Interviewer: What surface of the target does the binder cover?

Designer: A largely helical face, rich in acidic side chains and methionines, and an adjoining loop. The target is a DUF465 domain-containing protein from Roseovarius, and the binder is an antibody Fv.

Interviewer: The target sequence is: MSQLPKEFYDEFPDHADQIKKLEAENPDFRAKALRYHELQRAAHRAEMDEEPQSQEADVEMMKERDTMRDELMRHIMI

The starting antibody is: VH: EVQLVQSGAEVKKPGASVKVSCKASGFTFTSYYMHWVRQRPGQGLEWIGWIDPGNGKTMFDPKFQGKARITVDASISTAYLELSRLRSDDTAVYYCSRRKLRYWGQGTLVTVSS VL: AVVMTQTPLSLPVTLGQPASISCKSSQSLGHSTIPIGFNWFQQRPGQSPKRLIYLASSRESGVPDRFSGSGSGTDFTLKISRVEAEDLGVYYCWQSLLPPQTFGQGTKLEIK

Here is the predicted structure of the unmutated complex.
Amino acid sequence: MSQLPKEFYDEFPDHADQIKKLEAENPDFRAKALRYHELQRAAHRAEMDEEPQSQEADVEMMKERDTMRDELMRHIMI
Amino acid sequence: EVQLVQSGAEVKKPGASVKVSCKASGFTFTSYYMHWVRQRPGQGLEWIGWIDPGNGKTMFDPKFQGKARITVDASISTAYLELSRLRSDDTAVYYCSRRKLRYWGQGTLVTVSS
Amino acid sequence: AVVMTQTPLSLPVTLGQPASISCKSSQSLGHSTIPIGFNWFQQRPGQSPKRLIYLASSRESGVPDRFSGSGSGTDFTLKISRVEAEDLGVYYCWQSLLPPQTFGQGTKLEIK
Repeated sequence: MSQLPKEFYDEFPDHADQIKKLEAENPDFRAKALRYHELQRAAHRAEMDEEPQSQEADVEMMKERDTMRDELMRHIMI
Repeated sequence: EVQLVQSGAEVKKPGASVKVSCKASGFTFTSYYMHWVRQRPGQGLEWIGWIDPGNGKTMFDPKFQGKARITVDASISTAYLELSRLRSDDTAVYYCSRRKLRYWGQGTLVTVSS
Repeated sequence: AVVMTQTPLSLPVTLGQPASISCKSSQSLGHSTIPIGFNWFQQRPGQSPKRLIYLASSRESGVPDRFSGSGSGTDFTLKISRVEAEDLGVYYCWQSLLPPQTFGQGTKLEIK
């Protein structure tokens, strides 16, 4: 699997070594981190008004993103 | 290239109605909600509501329910705000803005005076 | 409805000095560092509002880097590192995630 995007590391700047370890050792962490990054990119597209998106979809995106961030932080902060 | 061009200023008496237009160009009109925002003299921005031009669905701030109507004519890429039973405190600049409020019309001054 | 409370409502400044504006929402807009639907608007005298910051911290195209936004949850901040004359006007926070959509009351940035 390719390494996580630079933008992901930029959100957690003091934790790069732990993230590299998790990326190599934990496929579940890697999958969630990639999904979290995809949701962040989707939020930018929606706010730049590039694609139609309903109010309800914005709320669901927020919930999924917050859940994944919480899961990732549990691994990063060990 | 996205443009929102609003109709000209209006002067109305109390009790009348007014209909402000917002003509869109530079994008697929039916793909984006259109918002209306009020600004009374010397005061802040107040969201009135939005319309989905694809299906005509609307949503309003409760204080504008029954006062404001929002409609579209998709054949000419135009949204409308209609205000009824005008009062002097309806005097304001009315803006249209596309979804996410990235693009704004120039505003339409509606003056209500006796 | 979500109430957006700005402080201060009037902010006298000296050109070249920093300025800071706070916005608190009555409900959480999410705890990610990129809150969906939280924006800052600038309105210069006699002009339509313009979007300045989206997703709490992302600058709109053409916005100088002296503007920065931050925050999540219920607490948000707009900062101007060095105020210039063209920055004078009124700043509004706005949330569009939780209907009905709401503006803050505005903060007037003016010369001391």

How should we read the comparisons?

Designer: Every structure and every effect on binding is a computed judgment of a modelled interface, not a measurement. Each candidate is built on and compared with the incumbent, the best design so far. Antibody residues carry HC or LC for heavy or light chain; unmarked ones are the target's. Numbering is sequential along each chain.

Interviewer: Would LC p.Leu29Ile/p.Ser96Thr tighten or loosen the grip on the target?

Designer: Loosen it, the prediction says. LC Leu29 only grazes Met62, while the LC Ser96 backbone hydrogen-bonds to Gln55. Both replacements branch near the backbone and might distort their loops, but the candidate has no reliable pose to inspect.

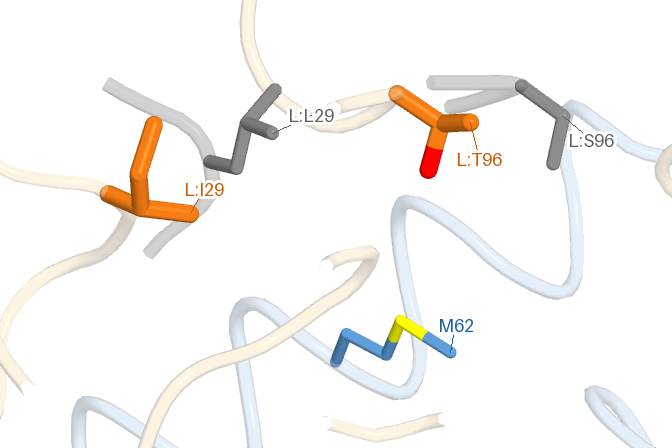
LC p.Leu29Ile/p.Ser96Thr with Met62, showing old side chains in gray, new ones in orange and the target in blue. Here and below, any dashes link polar atoms that lie close in one sampled model; the description keeps to bonds found in a majority of the models.

Interviewer: Does HC p.Tyr33Arg/LC p.Tyr54Ser strengthen the hold?

Designer: No, predicted binding gets far weaker, and the placement becomes uncertain. HC Tyr33 hardly reaches Ser54, but LC Tyr54, a framework residue, rests against Glu47 and Met48. Serine probably cannot cover that surface as a ring does.

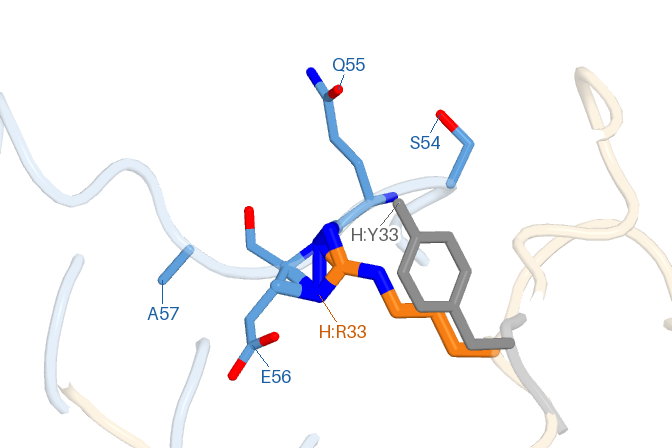
HC p.Tyr33Arg beside Ser54, Gln55 and Glu56.

Interviewer: Weaker or stronger: the binder with LC p.Ile34Tyr/p.Leu98Gln?

Designer: Weaker, as modelled. LC Ile34 lies against Gln40 and bonds to Arg65 through its backbone; LC Leu98 brushes Gln55. Tyrosine may be too bulky here, though without a dependable structure that is a guess.

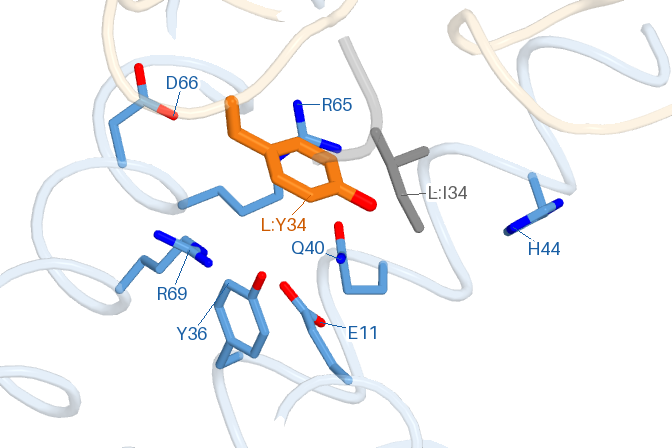
LC p.Ile34Tyr, overlaid on the incumbent's pose, near Gln40 and Arg65.

Interviewer: Would you expect HC p.Lys100Tyr/LC p.Ser58Asn to help engagement?

Designer: No, it should hinder it. HC Lys100 forms salt bridges with Glu47 and Asp58, whereas LC Ser58 scarcely meets His44. No clear pose emerges, but neutral tyrosine cannot supply that charge pairing, a plausible cost.

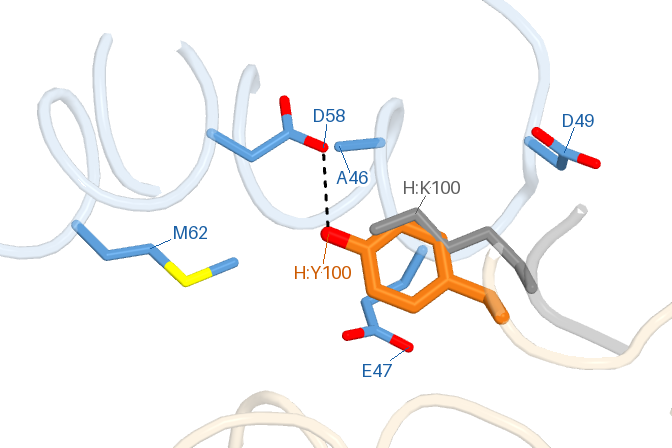
HC p.Lys100Tyr among Glu47, Asp49 and Asp58.

Interviewer: Would HC p.Arg98Gln/LC p.Leu97Glu tighten or loosen the grip?

Designer: Loosen it greatly in the prediction, leaving the pose unresolved. HC Arg98 makes a salt bridge with Asp49, and LC Leu97 nestles against Val59 and Met62. Removing a positive charge and putting a negative one on a greasy patch could both hurt.

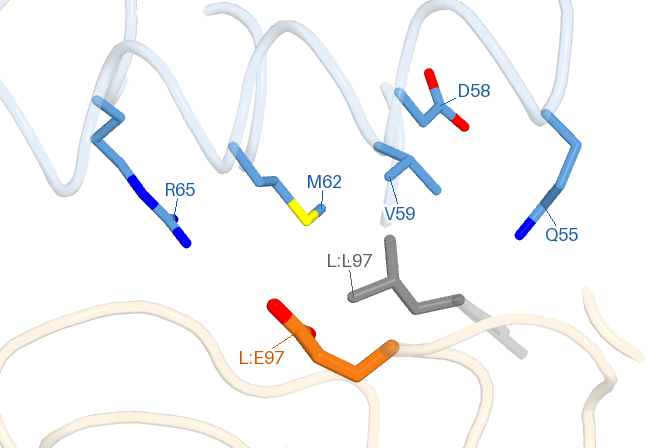
LC p.Leu97Glu facing Asp58, Val59 and Met62.

Interviewer: Does HC p.Tyr32Arg/LC p.Gly37Glu strengthen the hold?

Designer: No, computed binding gets much weaker, with no trustworthy pose. HC Tyr32 leans on Asp49 and bonds to its backbone, while the LC Gly37 backbone bonds to Glu47. Arginine may fit worse than the ring, and glutamate may repel Glu47.

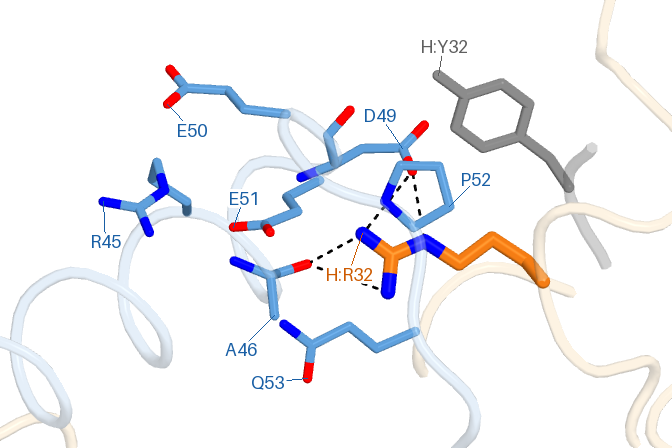
HC p.Tyr32Arg near Asp49, Glu51 and Pro52.

Interviewer: Weaker or stronger with HC p.Lys100His/p.Arg102Val?

Designer: Weaker, by prediction, and the new contacts are uncertain. Histidine is mostly uncharged, so it probably cannot maintain the salt bridges of HC Lys100. Valine lacks the reach of HC Arg102, which lies along Met48 and bonds to its backbone.

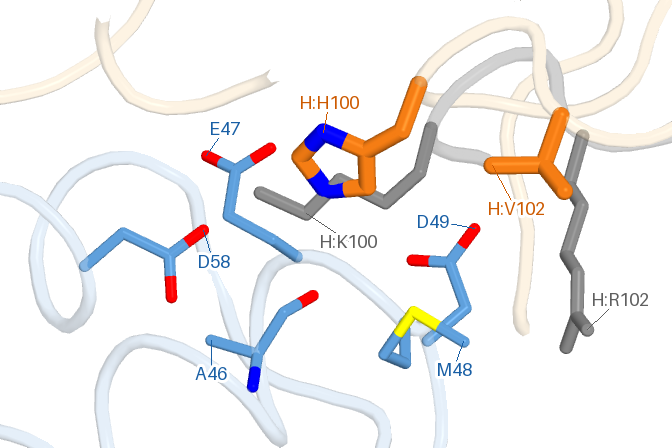
HC p.Lys100His/p.Arg102Val with Glu47, Met48 and Asp58.

Interviewer: Would you expect LC p.Ile34Asn/p.Leu98Tyr to help?

Designer: Yes, it should help, and this becomes the incumbent. LC Asn34 gives up the Gln40 packing but keeps the backbone bond to Arg65. LC Tyr98 settles against Val59, where leucine merely skims Gln55. LC His31 and LC Ser32 gain hydrogen bonds to Asp66, the latter also to the Arg65 backbone, although LC Arg51 loses its Glu47 salt bridge. Added packing and a better seated CDR-L1 loop may both contribute.

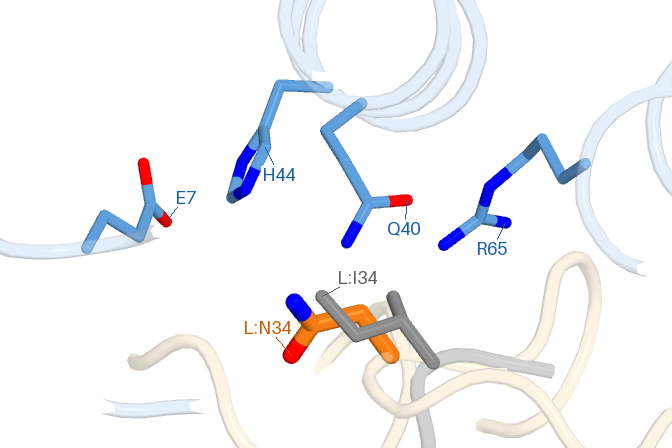
LC p.Ile34Asn near Gln40, His44 and Arg65.

Interviewer: Would LC p.Gly37Arg/p.Tyr98Arg tighten or loosen the grip?

Designer: Loosen it sharply, as computed, with no settled pose. LC Gly37 now sits just at the edge of Glu47. Arginine there suits the charge but may lack room, and the other replacement removes the ring resting on Val59.

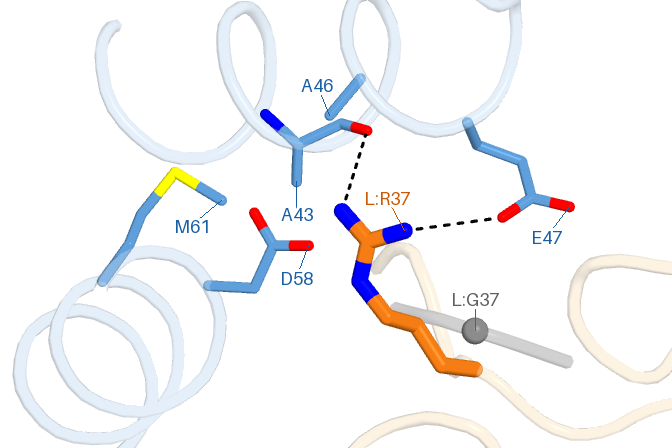
LC p.Gly37Arg among Glu47, Asp58 and Met61.

Interviewer: Does HC p.Arg98Lys/LC p.Gly37Asn strengthen the hold?

Designer: No, expected binding is far weaker, and the arrangement is unclear. Lysine preserves charge but lacks the forked tip of HC Arg98, which may matter for engaging Asp49. Alternatively, asparagine may crowd the glycine site beside Glu47.

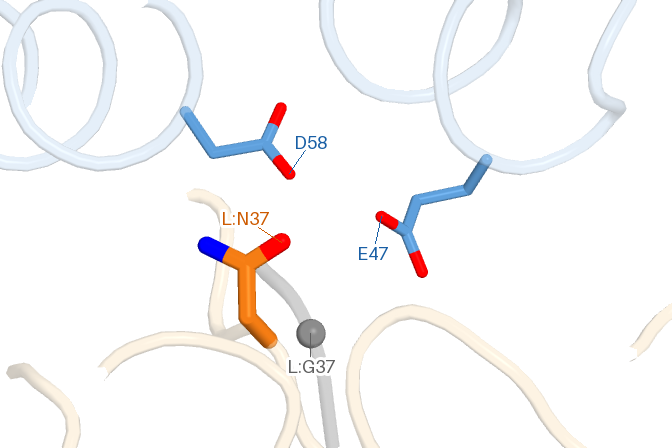
LC p.Gly37Asn, overlaid on the incumbent's pose, with Glu47 and Asp58.

Interviewer: Weaker or stronger with HC p.Ser31Trp/LC p.Ser32Trp?

Designer: Much weaker in the model, which cannot place it reliably. HC Ser31 only brushes Pro52, but LC Ser32 hydrogen-bonds to Asp66 and the Arg65 backbone. A bulky indole plausibly disrupts that close polar fit.

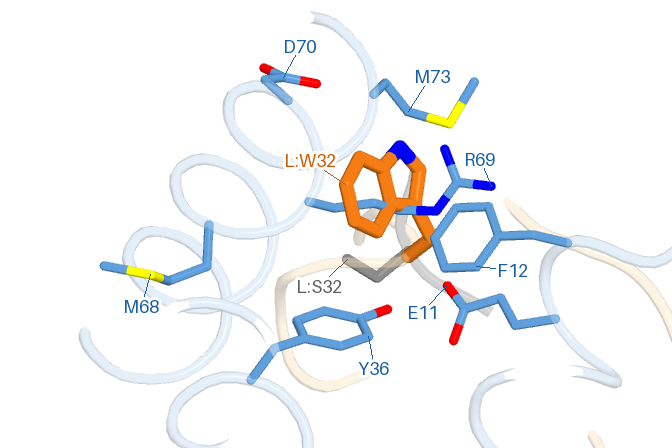
LC p.Ser32Trp, overlaid on the incumbent's pose, near Tyr36, Arg69 and Asp70.

Interviewer: Would you expect LC p.Tyr54His/p.Leu97Ile to help?

Designer: No, it should hinder engagement severely. LC Tyr54 covers Glu47 and Met48, and LC Leu97 fits against Asp58, Val59 and Met62. Both replacements look mild, yet no convincing pose results, suggesting that exact shape matters at one or both sites.

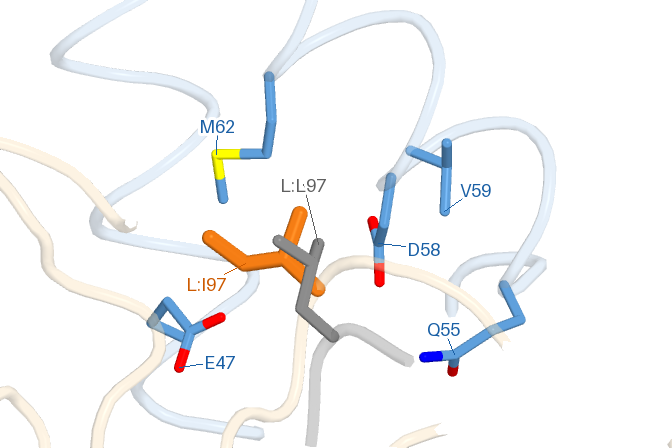
LC p.Leu97Ile beside Asp58, Val59 and Met62.

Interviewer: Would HC p.Arg99Phe/LC p.Gly37Ser tighten or loosen the grip?

Designer: Loosen it greatly, the prediction says, with the pose in doubt. HC Arg99 pairs with Asp49, bonds to the Glu51 backbone and lies against Pro52 and Gln53. Phenylalanine could offer only the packing. Even serine might also be too large beside Glu47.

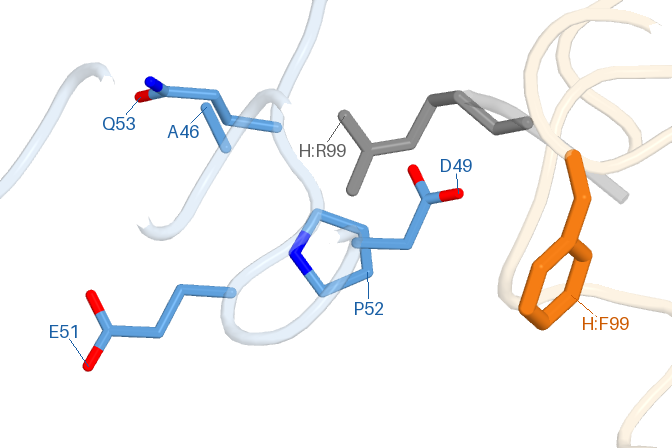
HC p.Arg99Phe with Asp49, Glu51 and Pro52.

Interviewer: Does HC p.Arg102Val/LC p.Gly30Ala strengthen the hold?

Designer: No, modelled binding gets far weaker, without a firm placement. Valine again probably forfeits the arginine's hold on Met48. LC Gly30 hardly contacts Met62 or Asp66, so any cost of alanine might lie in loop shape.

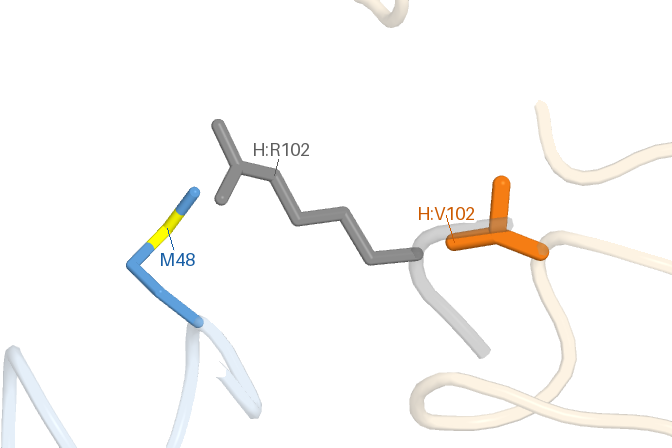
HC p.Arg102Val next to Met48.

Interviewer: Weaker or stronger with LC p.Thr33Pro/p.Gln101Asp?

Designer: Far stronger, as predicted, making this the incumbent. LC Pro33 loses threonine's hydrogen bond to Glu11 but still rests against it, keeps the backbone bond to Arg65 and adds packing against Arg69. LC Asp101 bonds to Gln55, as glutamine does. HC Trp50 gains a bond to Gln55, and HC Tyr32 and HC Arg98 gain packing on Pro52 and Asp49 respectively, while some contacts disappear, including the HC Arg99 bond to Glu51. Proline may stiffen its loop favorably, but neither replacement can be credited alone.

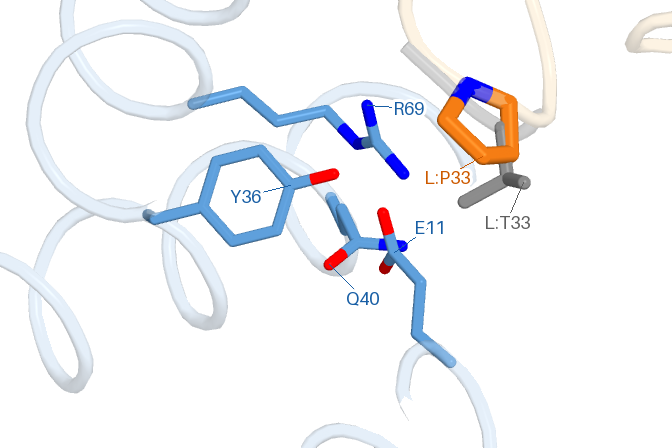
LC p.Thr33Pro near Glu11, Tyr36 and Arg69.

Interviewer: Would you expect LC p.Tyr54Ser/p.Asp101Thr to help?

Designer: No, it should hinder engagement. LC Tyr54 now bonds to His44 and spans His44, Glu47 and Met48; serine retains only Glu47. LC Thr101 loses the Gln55 hydrogen bond, and the salt bridge from HC Lys57 to Glu56 also goes. Both sites probably contribute.

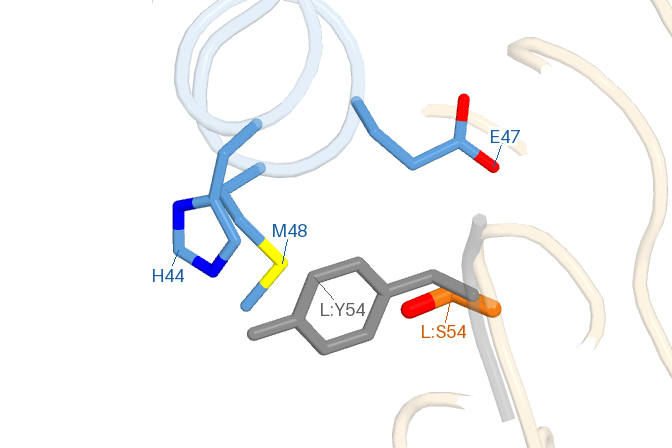
LC p.Tyr54Ser facing His44, Glu47 and Met48.

Interviewer: Would HC p.Arg98Asn/LC p.Ile36Lys tighten or loosen the grip?

Designer: Loosen it drastically, by computation, leaving no credible pose. Asparagine cannot reproduce the salt bridge from HC Arg98 to Asp49. LC Ile36 tucks against Ala43 and Asp58, where lysine may fit poorly despite the nearby negative charge.

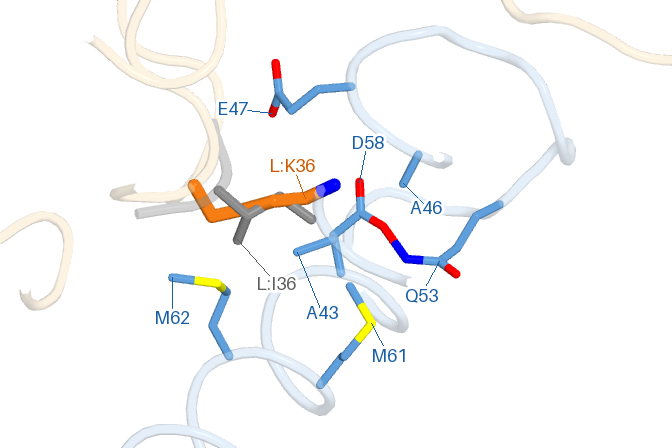
LC p.Ile36Lys among Ala43, Asp58 and Met61.

Interviewer: Does LC p.Gly30Gln/p.Asn34Ser strengthen the hold?

Designer: No, predicted binding gets far weaker. Unlike glycine, LC Gln30 presses against Met62 and bonds to Arg65, and LC Ser34 keeps asparagine's backbone bond to Arg65, so local contacts don't explain it. Farther away, HC Arg99 loses its links to Ala46 and Asp58, and HC Trp50 its packing against Gln55, perhaps reflecting a shift across the interface.

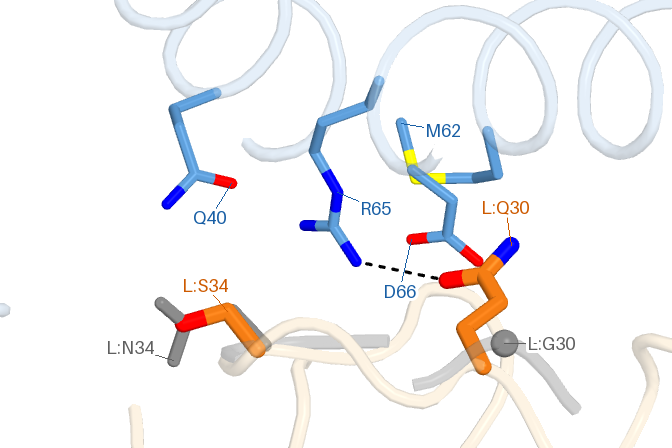
LC p.Gly30Gln/p.Asn34Ser with Gln40, Met62, Arg65 and Asp66.

Interviewer: Which design comes out best overall?

Designer: The one carrying LC p.Thr33Pro/p.Ile34Asn/p.Leu98Tyr/p.Gln101Asp, predicted to bind far better than the start, with a confidently modelled interface.

Its sequence is: VH: EVQLVQSGAEVKKPGASVKVSCKASGFTFTSYYMHWVRQRPGQGLEWIGWIDPGNGKTMFDPKFQGKARITVDASISTAYLELSRLRSDDTAVYYCSRRKLRYWGQGTLVTVSS VL: AVVMTQTPLSLPVTLGQPASISCKSSQSLGHSPNPIGFNWFQQRPGQSPKRLIYLASSRESGVPDRFSGSGSGTDFTLKISRVEAEDLGVYYCWQSLYPPDTFGQGTKLEIK

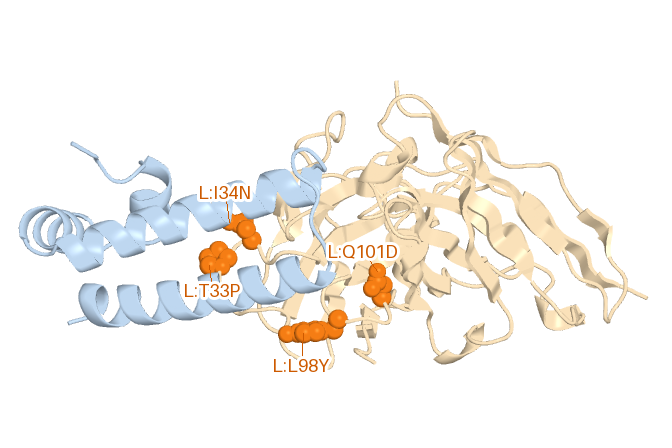
The final complex, with the target pale blue, the binder pale orange and side chains that differ from the start as orange spheres.

Interviewer: So what does this target want from a binder?

Designer: The predictions favor long, positive side chains in CDR-H3: HC Arg98, HC Arg99 and HC Lys100 facing the acidic cluster of Glu47, Asp49 and Asp58, with HC Arg102 along Met48. They favor rings at HC Tyr32 over Asp49, LC Tyr54 over His44 and Met48, and LC Tyr98 on Val59, plus nonpolar LC Leu97 against Val59 and Met62. Gln55 takes hydrogen bonds from HC Trp50 and LC Asp101. Around Arg65 and Asp66, the preferred loop combines polar LC His31, LC Ser32 and LC Asn34 with rigid LC Pro33.

Because replacements come in pairs, these preferences are inferences. Still, the predictions argue against removing those positive charges, shrinking LC Tyr54, enlarging LC Ser32, or replacing LC Gly30 or LC Gly37. Nor do they reward simply adding positive charge against this acidic face: every candidate that does so fares far worse.